# Editing an antibody against a bacterial DUF1801 protein

The target is a bacterial DUF1801 domain-containing protein, and the sequence shown may be just one domain of it. Its binding site combines helices, strands and loops, mixing hydrophobic side chains with several lysines.

Target: METFLVKLSEEEKDIINTMRKIILETDLKVKERVGDIMSSKNCFLYEEDGVFKYGLAKTKNHFTFHSMVMYANPPVHKFIVENSKSLKIQKGCINFNTSNEFPLELFKEFLTISAKTDFTPVINHYKTKK

Starting antibody Fv: VH: EVQLVESGGGLVQPGGSLRLSCAASGFTSSSIFMHWVRQAPGKGLEWVASINPVSGTTYYADSVKGRFTISADTSKNTAYLQMNSLRAEDTAVYYCARPHPFDSSDSFEYWGQGTLVTVSS VL: DIQMTQSPSSLSASVGDRVTITCRASQSIDDDLAWYQQKPGKAPKLLIYSADNLASGVPSRFSGSRSGTDFTLTISSLQPEDFATYYCQQGYVGSPLTFGQGTKVEIK

Predicted starting complex, target first:
Amino acid sequence: METFLVKLSEEEKDIINTMRKIILETDLKVKERVGDIMSSKNCFLYEEDGVFKYGLAKTKNHFTFHSMVMYANPPVHKFIVENSKSLKIQKGCINFNTSNEFPLELFKEFLTISAKTDFTPVINHYKTKK
Amino acid sequence: EVQLVESGGGLVQPGGSLRLSCAASGFTSSSIFMHWVRQAPGKGLEWVASINPVSGTTYYADSVKGRFTISADTSKNTAYLQMNSLRAEDTAVYYCARPHPFDSSDSFEYWGQGTLVTVSS
Amino acid sequence: DIQMTQSPSSLSASVGDRVTITCRASQSIDDDLAWYQQKPGKAPKLLIYSADNLASGVPSRFSGSRSGTDFTLTISSLQPEDFATYYCQQGYVGSPLTFGQGTKVEIK
Repeated sequence: METFLVKLSEEEKDIINTMRKIILETDLKVKERVGDIMSSKNCFLYEEDGVFKYGLAKTKNHFTFHSMVMYANPPVHKFIVENSKSLKIQKGCINFNTSNEFPLELFKEFLTISAKTDFTPVINHYKTKK
Repeated sequence: EVQLVESGGGLVQPGGSLRLSCAASGFTSSSIFMHWVRQAPGKGLEWVASINPVSGTTYYADSVKGRFTISADTSKNTAYLQMNSLRAEDTAVYYCARPHPFDSSDSFEYWGQGTLVTVSS
Repeated sequence: DIQMTQSPSSLSASVGDRVTITCRASQSIDDDLAWYQQKPGKAPKLLIYSADNLASGVPSRFSGSRSGTDFTLTISSLQPEDFATYYCQQGYVGSPLTFGQGTKVEIK
């Protein structure tokens, strides 16, 4: 499956592949697949029980980490806002690039907290509506 | 097809109460959030309240704090707006709306048809 | 709260004209801005999200742009069905959602 990695510099590939490894090693409940996120094509999606949980996407000028955990759980959002120095943090998205990287120790801590957060309410929300 | 259907609007006297409902169906890609946006006759749009039904967290515009209560029944995919101590300036069409979950602008991709609330003697 | 100042409040234009509508945010909102079209008696319809992304099913004559805290909606060639009122809306995290006051576009 072709992903947005084919369009990246080696530095960018290293950053994204490191983050992919951290996700899979830290949250053992998710499975990775390739898919689209809104207008972003060939992104990495991470699903728990078939429900979208995280995503890694490339936009025109930056990368975005998407989190349904952060989106649905204000304490998780508060954690990353309070522990980030310069990242653009939206309700369910965190933007970064090679000039303003997501610090990897912070990313791992964020994923650790996210993996410990009960995702069942989000799963139930989407599964009862199919 | 995603659908949002508001109900519960009507004529009420100042100081009265009214409960609006927003029933949602067909959701496969919408946000978990439910929002109420109102529009007074001949006026612009005003956000009123939001709820995250997963966490139970609620948000209110200053103009309605203490008078309006937003709630949700996730088993019915329905949000409610309990409006108390109604005033003439609360007269408006009330829309429910939902953003797409990955839209950084919190844009409202889905809107209901609206339900009219008239507060008049 | 973040105030959205929209201009002009109304305009008249002919079919085929290029139309621009602007919104200014009272503080930085990054690209967290949407544009809506509303016709009389109807709910608003999303046109543009995240400042410059065209919503699904919206004709390509609509576009959005950003310069700092100034945002622009452009209709490249006005059509008869574009008679409507247009609103901008900011969705910046941590702030109450706010809309511009609207721009009524009338077809001559």

Antibody residues are labelled VH or VL and numbered sequentially along each chain; unlabelled residues belong to the target. All structures and binding effects here were computed, and only experiments could confirm them. Each trial was compared with the baseline, the best design up to that point.

## Trial 1: VH N52→I

VH N52, in CDR-H2, hydrogen-bonded to the backbone of A72. With isoleucine there, predicted binding was greatly reduced, and no reliable pose emerged. Isoleucine's side chain cannot form hydrogen bonds, so the edit probably removed a polar anchor. The baseline stayed.

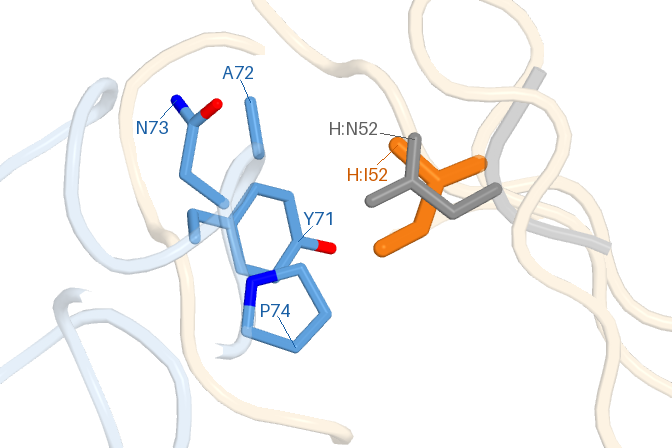
VH N52→I beside target Y71, A72, N73 and P74, with the old side chain gray, the new one orange and the target's residues blue. Only one of the repeated predictions is pictured each time, with dashes for its possible hydrogen bonds; the text counts only contacts that most of the models share.

## Trial 2: VH P101→Y, VH D106→W, VL V93→T

In CDR-H3, VH P101 grazed M68 and Y126, and VH D106 formed a salt bridge with K91. VL V93 lay against Q90 and K91. The variant was a much poorer predicted binder, lacked a dependable pose, and was dropped. Losing the charge opposite K91 or adding bulky rings could be responsible, but the edits were not separated.

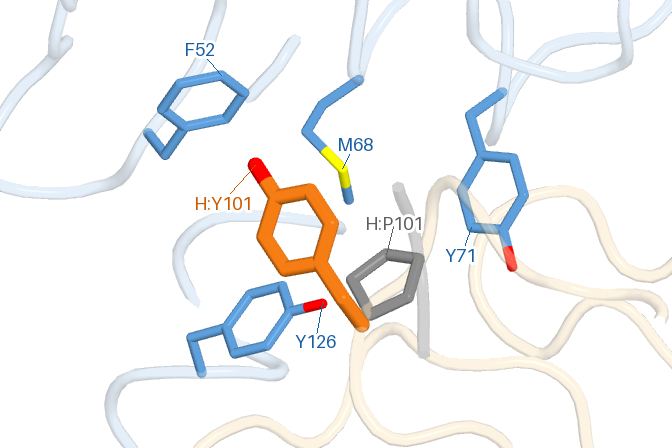
VH P101→Y, laid onto the earlier pose, near target F52, M68, Y71 and Y126.

## Trial 3: VH S31→W, VH I32→M, VH H100→I, VL D30→E

VH S31 hydrogen-bonded to Y71, VH I32 nestled against M68, Y71 and Y126, VH H100 touched M38, and VL D30 brushed K88. Together the edits were predicted to diminish binding sharply and were discarded. The model could not place the antibody with confidence. Tryptophan may have crowded CDR-H1, though any of the edits could have contributed.

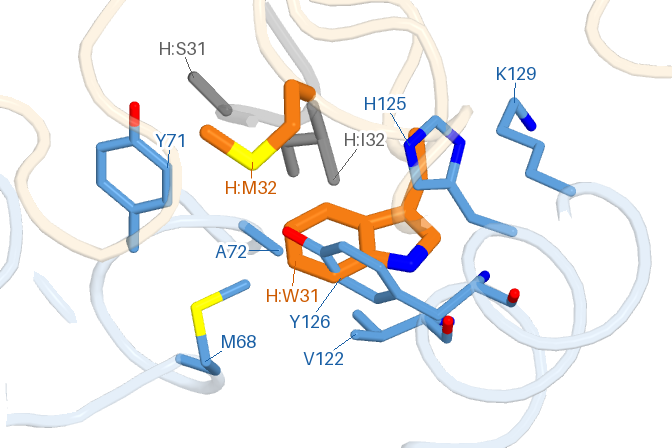
VH S31→W and VH I32→M, laid onto the earlier pose, near target M68, Y71, H125 and Y126.

## Trial 4: VL D30→I

VL D30, in CDR-L1, made only glancing contact with K88. Isoleucine was predicted to be harmful and was not kept. The pose was uncertain, but a plausible reason is that aspartate attracts a nearby lysine even without close packing.

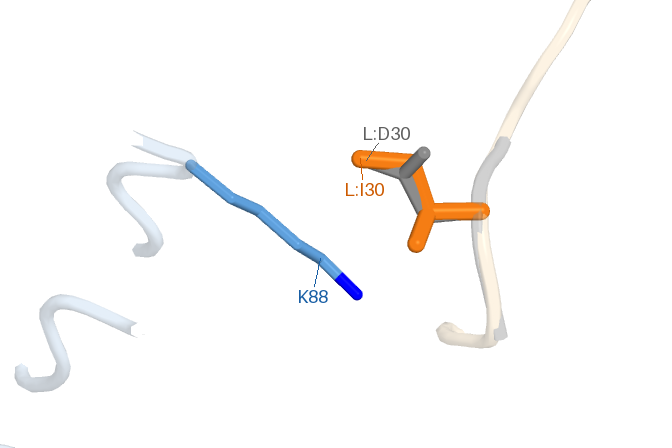
VL D30→I, laid onto the earlier pose, near target K88.

## Trial 5: VH V54→A

VH V54, in CDR-H2, rested on the helical residues A72, P121 and V122. Shortening it to alanine greatly reduced predicted binding and left no trustworthy pose. Valine's branches probably covered a hydrophobic patch that a lone methyl group could not. Valine stayed.

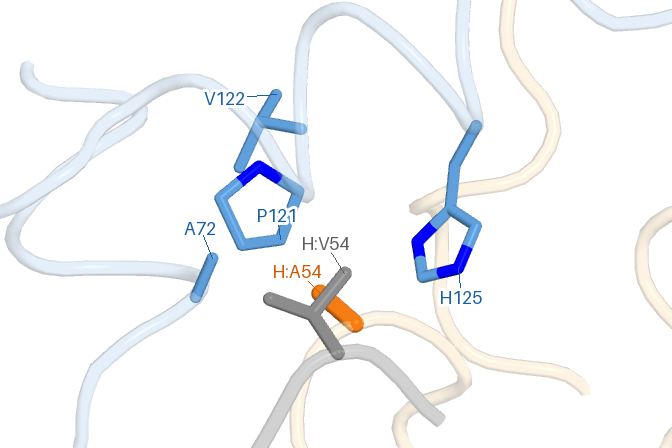
VH V54→A near target A72, P121, V122 and H125.

## Trial 6: VH S105→N

VH S105, in CDR-H3, had no consistent contact with the target. Asparagine improved predicted binding, and this variant became the baseline. The new side chain lay against Q90 and hydrogen-bonded to the backbone of K91 and G92. Its longer amide apparently reached polar groups that serine could not.

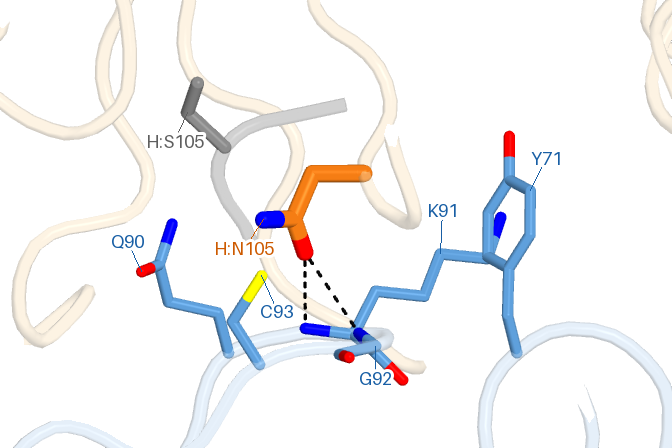
VH S105→N, with the old binder laid onto the new pose, near target Q90, K91 and G92.

## Trial 7: VH S30→Y

In this baseline VH S30, in CDR-H1, hydrogen-bonded to H125. Predicted binding was essentially unchanged with tyrosine, so serine stayed. VH Y30 made a backbone hydrogen bond to Y126 and leaned on K129, as did VH N77. The new contacts may merely have offset the lost one.

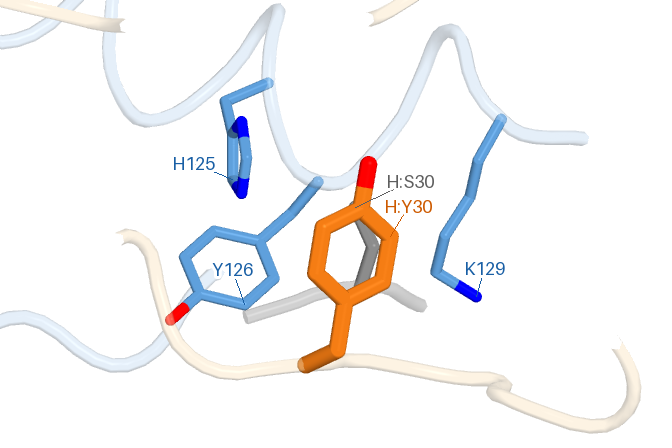
VH S30→Y near target H125, Y126 and K129.

## Trial 8: VH S55→A, VH F102→L, VH S104→F

VH S55 skimmed A72, VH F102 contacted L45 and F52, and VH S104 sat against Y71 and G92, hydrogen-bonding to the latter's backbone. The combination was predicted to boost binding greatly and became the baseline.

VH A55 now met P74, and VH L102 met M38 and F52. VH F104 spread across F52, H66, M68, Y71 and G92 while keeping the backbone-to-backbone bond with G92. Filling this largely hydrophobic pocket is an attractive explanation, although no edit was tested alone.

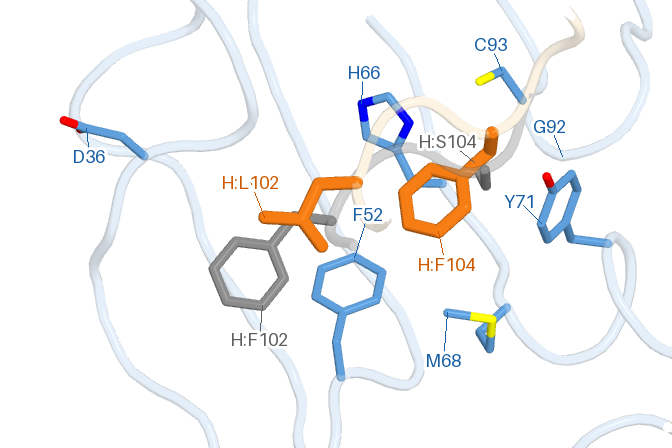
VH S104→F and VH F102→L near target F52, H66, M68, Y71 and G92.

## Trial 9: VH P101→V

VH P101 now lay against Y126. Valine was predicted to be helpful and was carried forward. It kept that contact, while VH I32 gained a backbone hydrogen bond to Y126. Releasing proline's backbone constraint may have let the loops settle without adding much bulk.

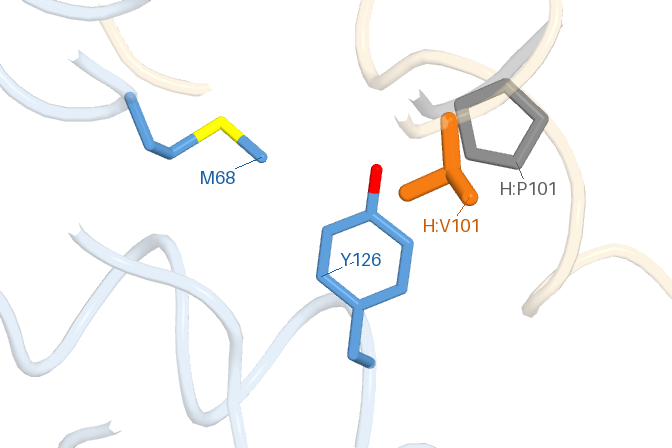
VH P101→V near target M68 and Y126.

## Trial 10: VH A55→S, VH F104→S, VH N105→S

These edits restored the original serines where VH A55 touched P74, VH F104 filled the pocket and VH N105 met Q90. Predicted binding was greatly reduced, so the baseline stood.

VH S104 hydrogen-bonded to the backbone of G92 and C93 but no longer reached F52, H66 or M68. The other serines only grazed the target. Polar contacts apparently could not replace the lost packing, though each reversal's share is unknown.

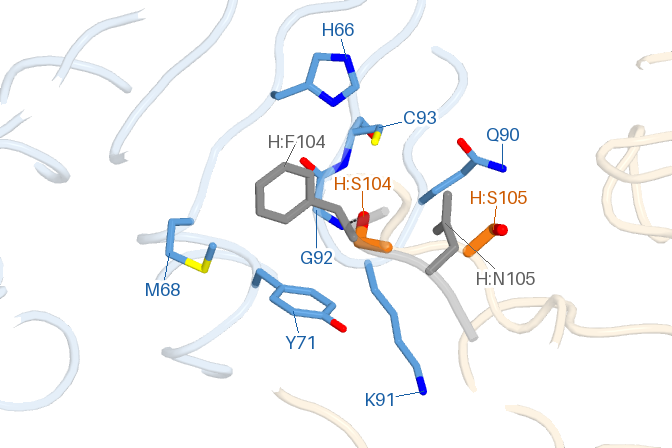
VH F104→S and VH N105→S near target H66, M68, Y71, Q90 and G92.

## Trial 11: VH D103→N

VH D103, in CDR-H3, rested against M38. Its neutral counterpart, asparagine, gave a poorer predicted binder and was set aside. The M38 contact persisted, but VH I32 and VH V54 lost touch with A72, and VL N53 lost a hydrogen bond to S39. Other contacts formed, and the net loss has no clear explanation. The charge may have helped shape the loop.

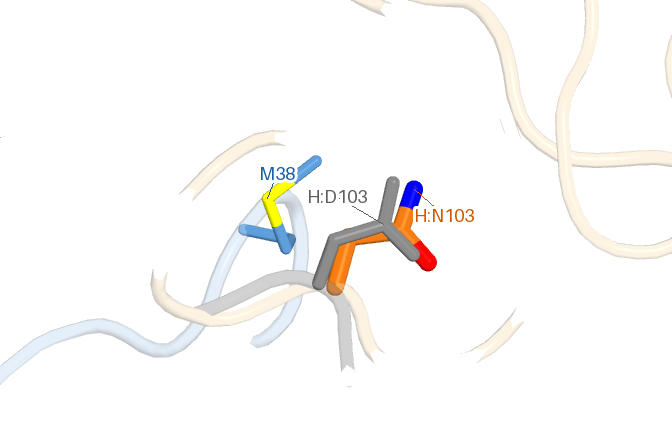
VH D103→N beside target M38.

## Trial 12: VH F33→T, VH F104→Y, VL D32→N, VL Y49→L

VH F33 contacted Y71 and K91, and VH F104 occupied the pocket. VL D32 hydrogen-bonded to Q90, while the framework residue VL Y49 touched M38 and hydrogen-bonded to S39. The set was predicted to be very harmful and was not adopted.

VH Y104 kept phenylalanine's contacts. VH T33 gained a hydrogen bond to Y71 but lost K91, VL N32 scarcely reached Q90, and VL L49 lost the bonds to S39. Those losses may explain the result, though burying tyrosine's hydroxyl could also have been costly.

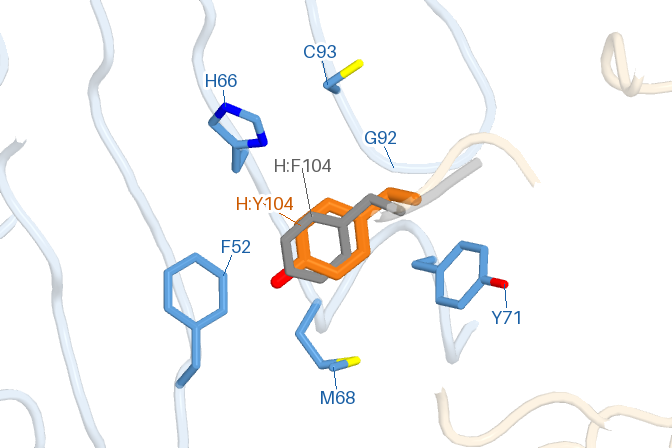
VH F104→Y near target F52, H66, M68, Y71 and G92.

## Trial 13: VH M34→V, VH F104→L, VH S107→N, VL N53→D

VH M34 brushed H125, VH F104 sat in the pocket, VH S107 had no lasting target contact, and VL N53 hydrogen-bonded to S39. Predicted binding was improved, and all four edits entered the baseline.

VH L104 retained phenylalanine's contacts and added S67. Neither VH V34 nor VH N107 steadily engaged the target, and VL D53 only skimmed S39. The pocket thus seemed not to require an aromatic ring, but leucine cannot be credited alone.

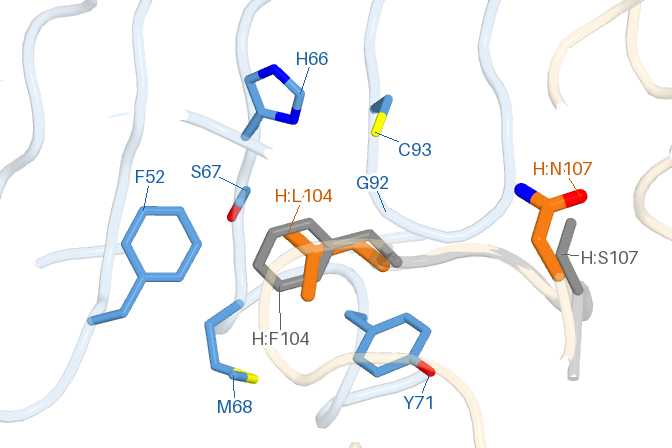
VH F104→L and VH S107→N, with target F52, H66, S67, M68 and Y71.

## Trial 14: VH S31→V

VH S31 both touched and hydrogen-bonded to Y71. Valine was predicted to diminish binding severely, so serine remained. VH V31 lost Y71 and instead made a backbone hydrogen bond to H125, while VH S30 and VH I32 lost theirs to Y126. A small hydroxyl side chain probably helped seat CDR-H1, which would also fit the tryptophan variant in trial 3.

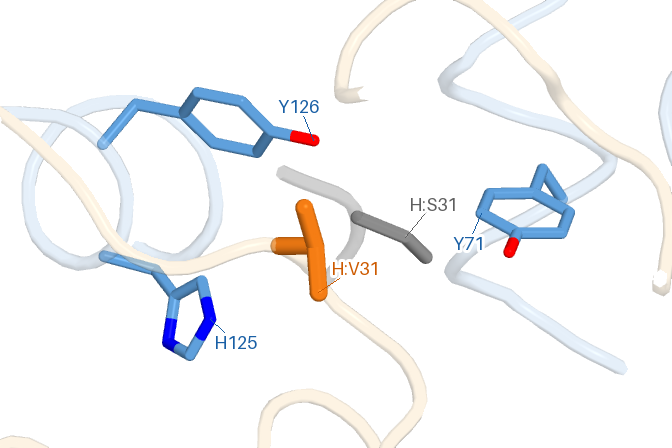
VH S31→V near target Y71, H125 and Y126.

## Trial 15: VH F33→W, VH D103→I, VH N105→D, VL V93→Y

VH F33 lay against Y71 and K91, VH D103 against M38, and VL V93 against Q90 and K91. VH N105 touched Q90 and hydrogen-bonded with Y71 and K91. The result was a far poorer predicted binder, and the baseline was retained.

VH W33 added a hydrogen bond to Y71's backbone, and VH I103 still met M38. VH D105 bonded to Q90, K91 and G92 but lost Y71, while VL Y93 traded Q90 for H77. These contacts do not readily explain so large a drop, although removing VH D103 had also been unfavorable in trial 11.

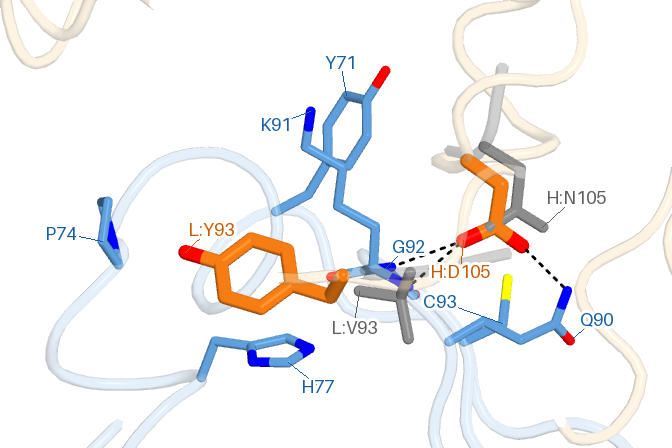
VH N105→D and VL V93→Y near target Y71, H77, Q90, K91 and G92.

## The final design

The best design came from trial 13. It carried VH M34→V, VH S55→A, VH P101→V, VH F102→L, VH S104→L, VH S105→N, VH S107→N and VL N53→D. It was a far better predicted binder than the start, with a confidently modelled interface.

Final sequence: VH: EVQLVESGGGLVQPGGSLRLSCAASGFTSSSIFVHWVRQAPGKGLEWVASINPVAGTTYYADSVKGRFTISADTSKNTAYLQMNSLRAEDTAVYYCARPHVLDLNDNFEYWGQGTLVTVSS VL: DIQMTQSPSSLSASVGDRVTITCRASQSIDDDLAWYQQKPGKAPKLLIYSADDLASGVPSRFSGSRSGTDFTLTISSLQPEDFATYYCQQGYVGSPLTFGQGTKVEIK

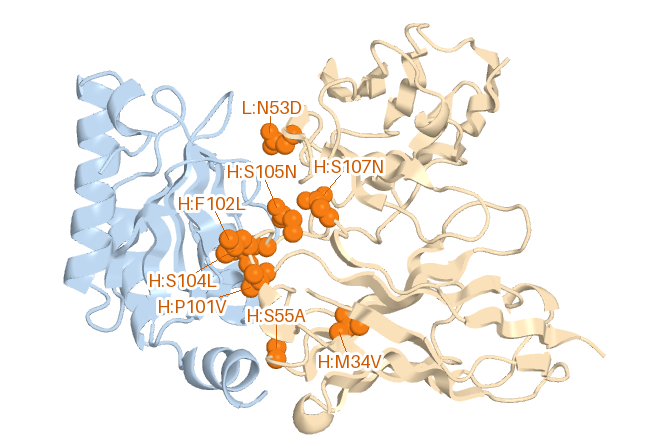
The final complex, with the target pale blue, the binder pale orange and side chains differing from the start as orange spheres.

## What this target wants from a binder

The predictions favor a hydrophobic side chain, leucine or phenylalanine, at VH 104 in the pocket lined by F52, H66, M68 and Y71, although this was never tested in isolation. They also favor valine at VH 101 against Y126 and at VH 54 against A72 and V122.

Around this packing, the predictions favor well-placed polar groups: serine at VH 31 for Y71, asparagine at VH 52 for the A72 backbone, and asparagine at VH 105 for the Q90–G92 loop. Aspartate was preferred at VH 103 and at VL 30, near K88. Less certain, because they were changed only in groups, are VH F33 and VH D106 at K91, VL D32 at Q90 and VL Y49 at S39.

The predictions argue against making those polar anchors hydrophobic, neutralizing VH D103 or shrinking VH V54. Extra bulk at VH 30, near K129, brought no predicted gain.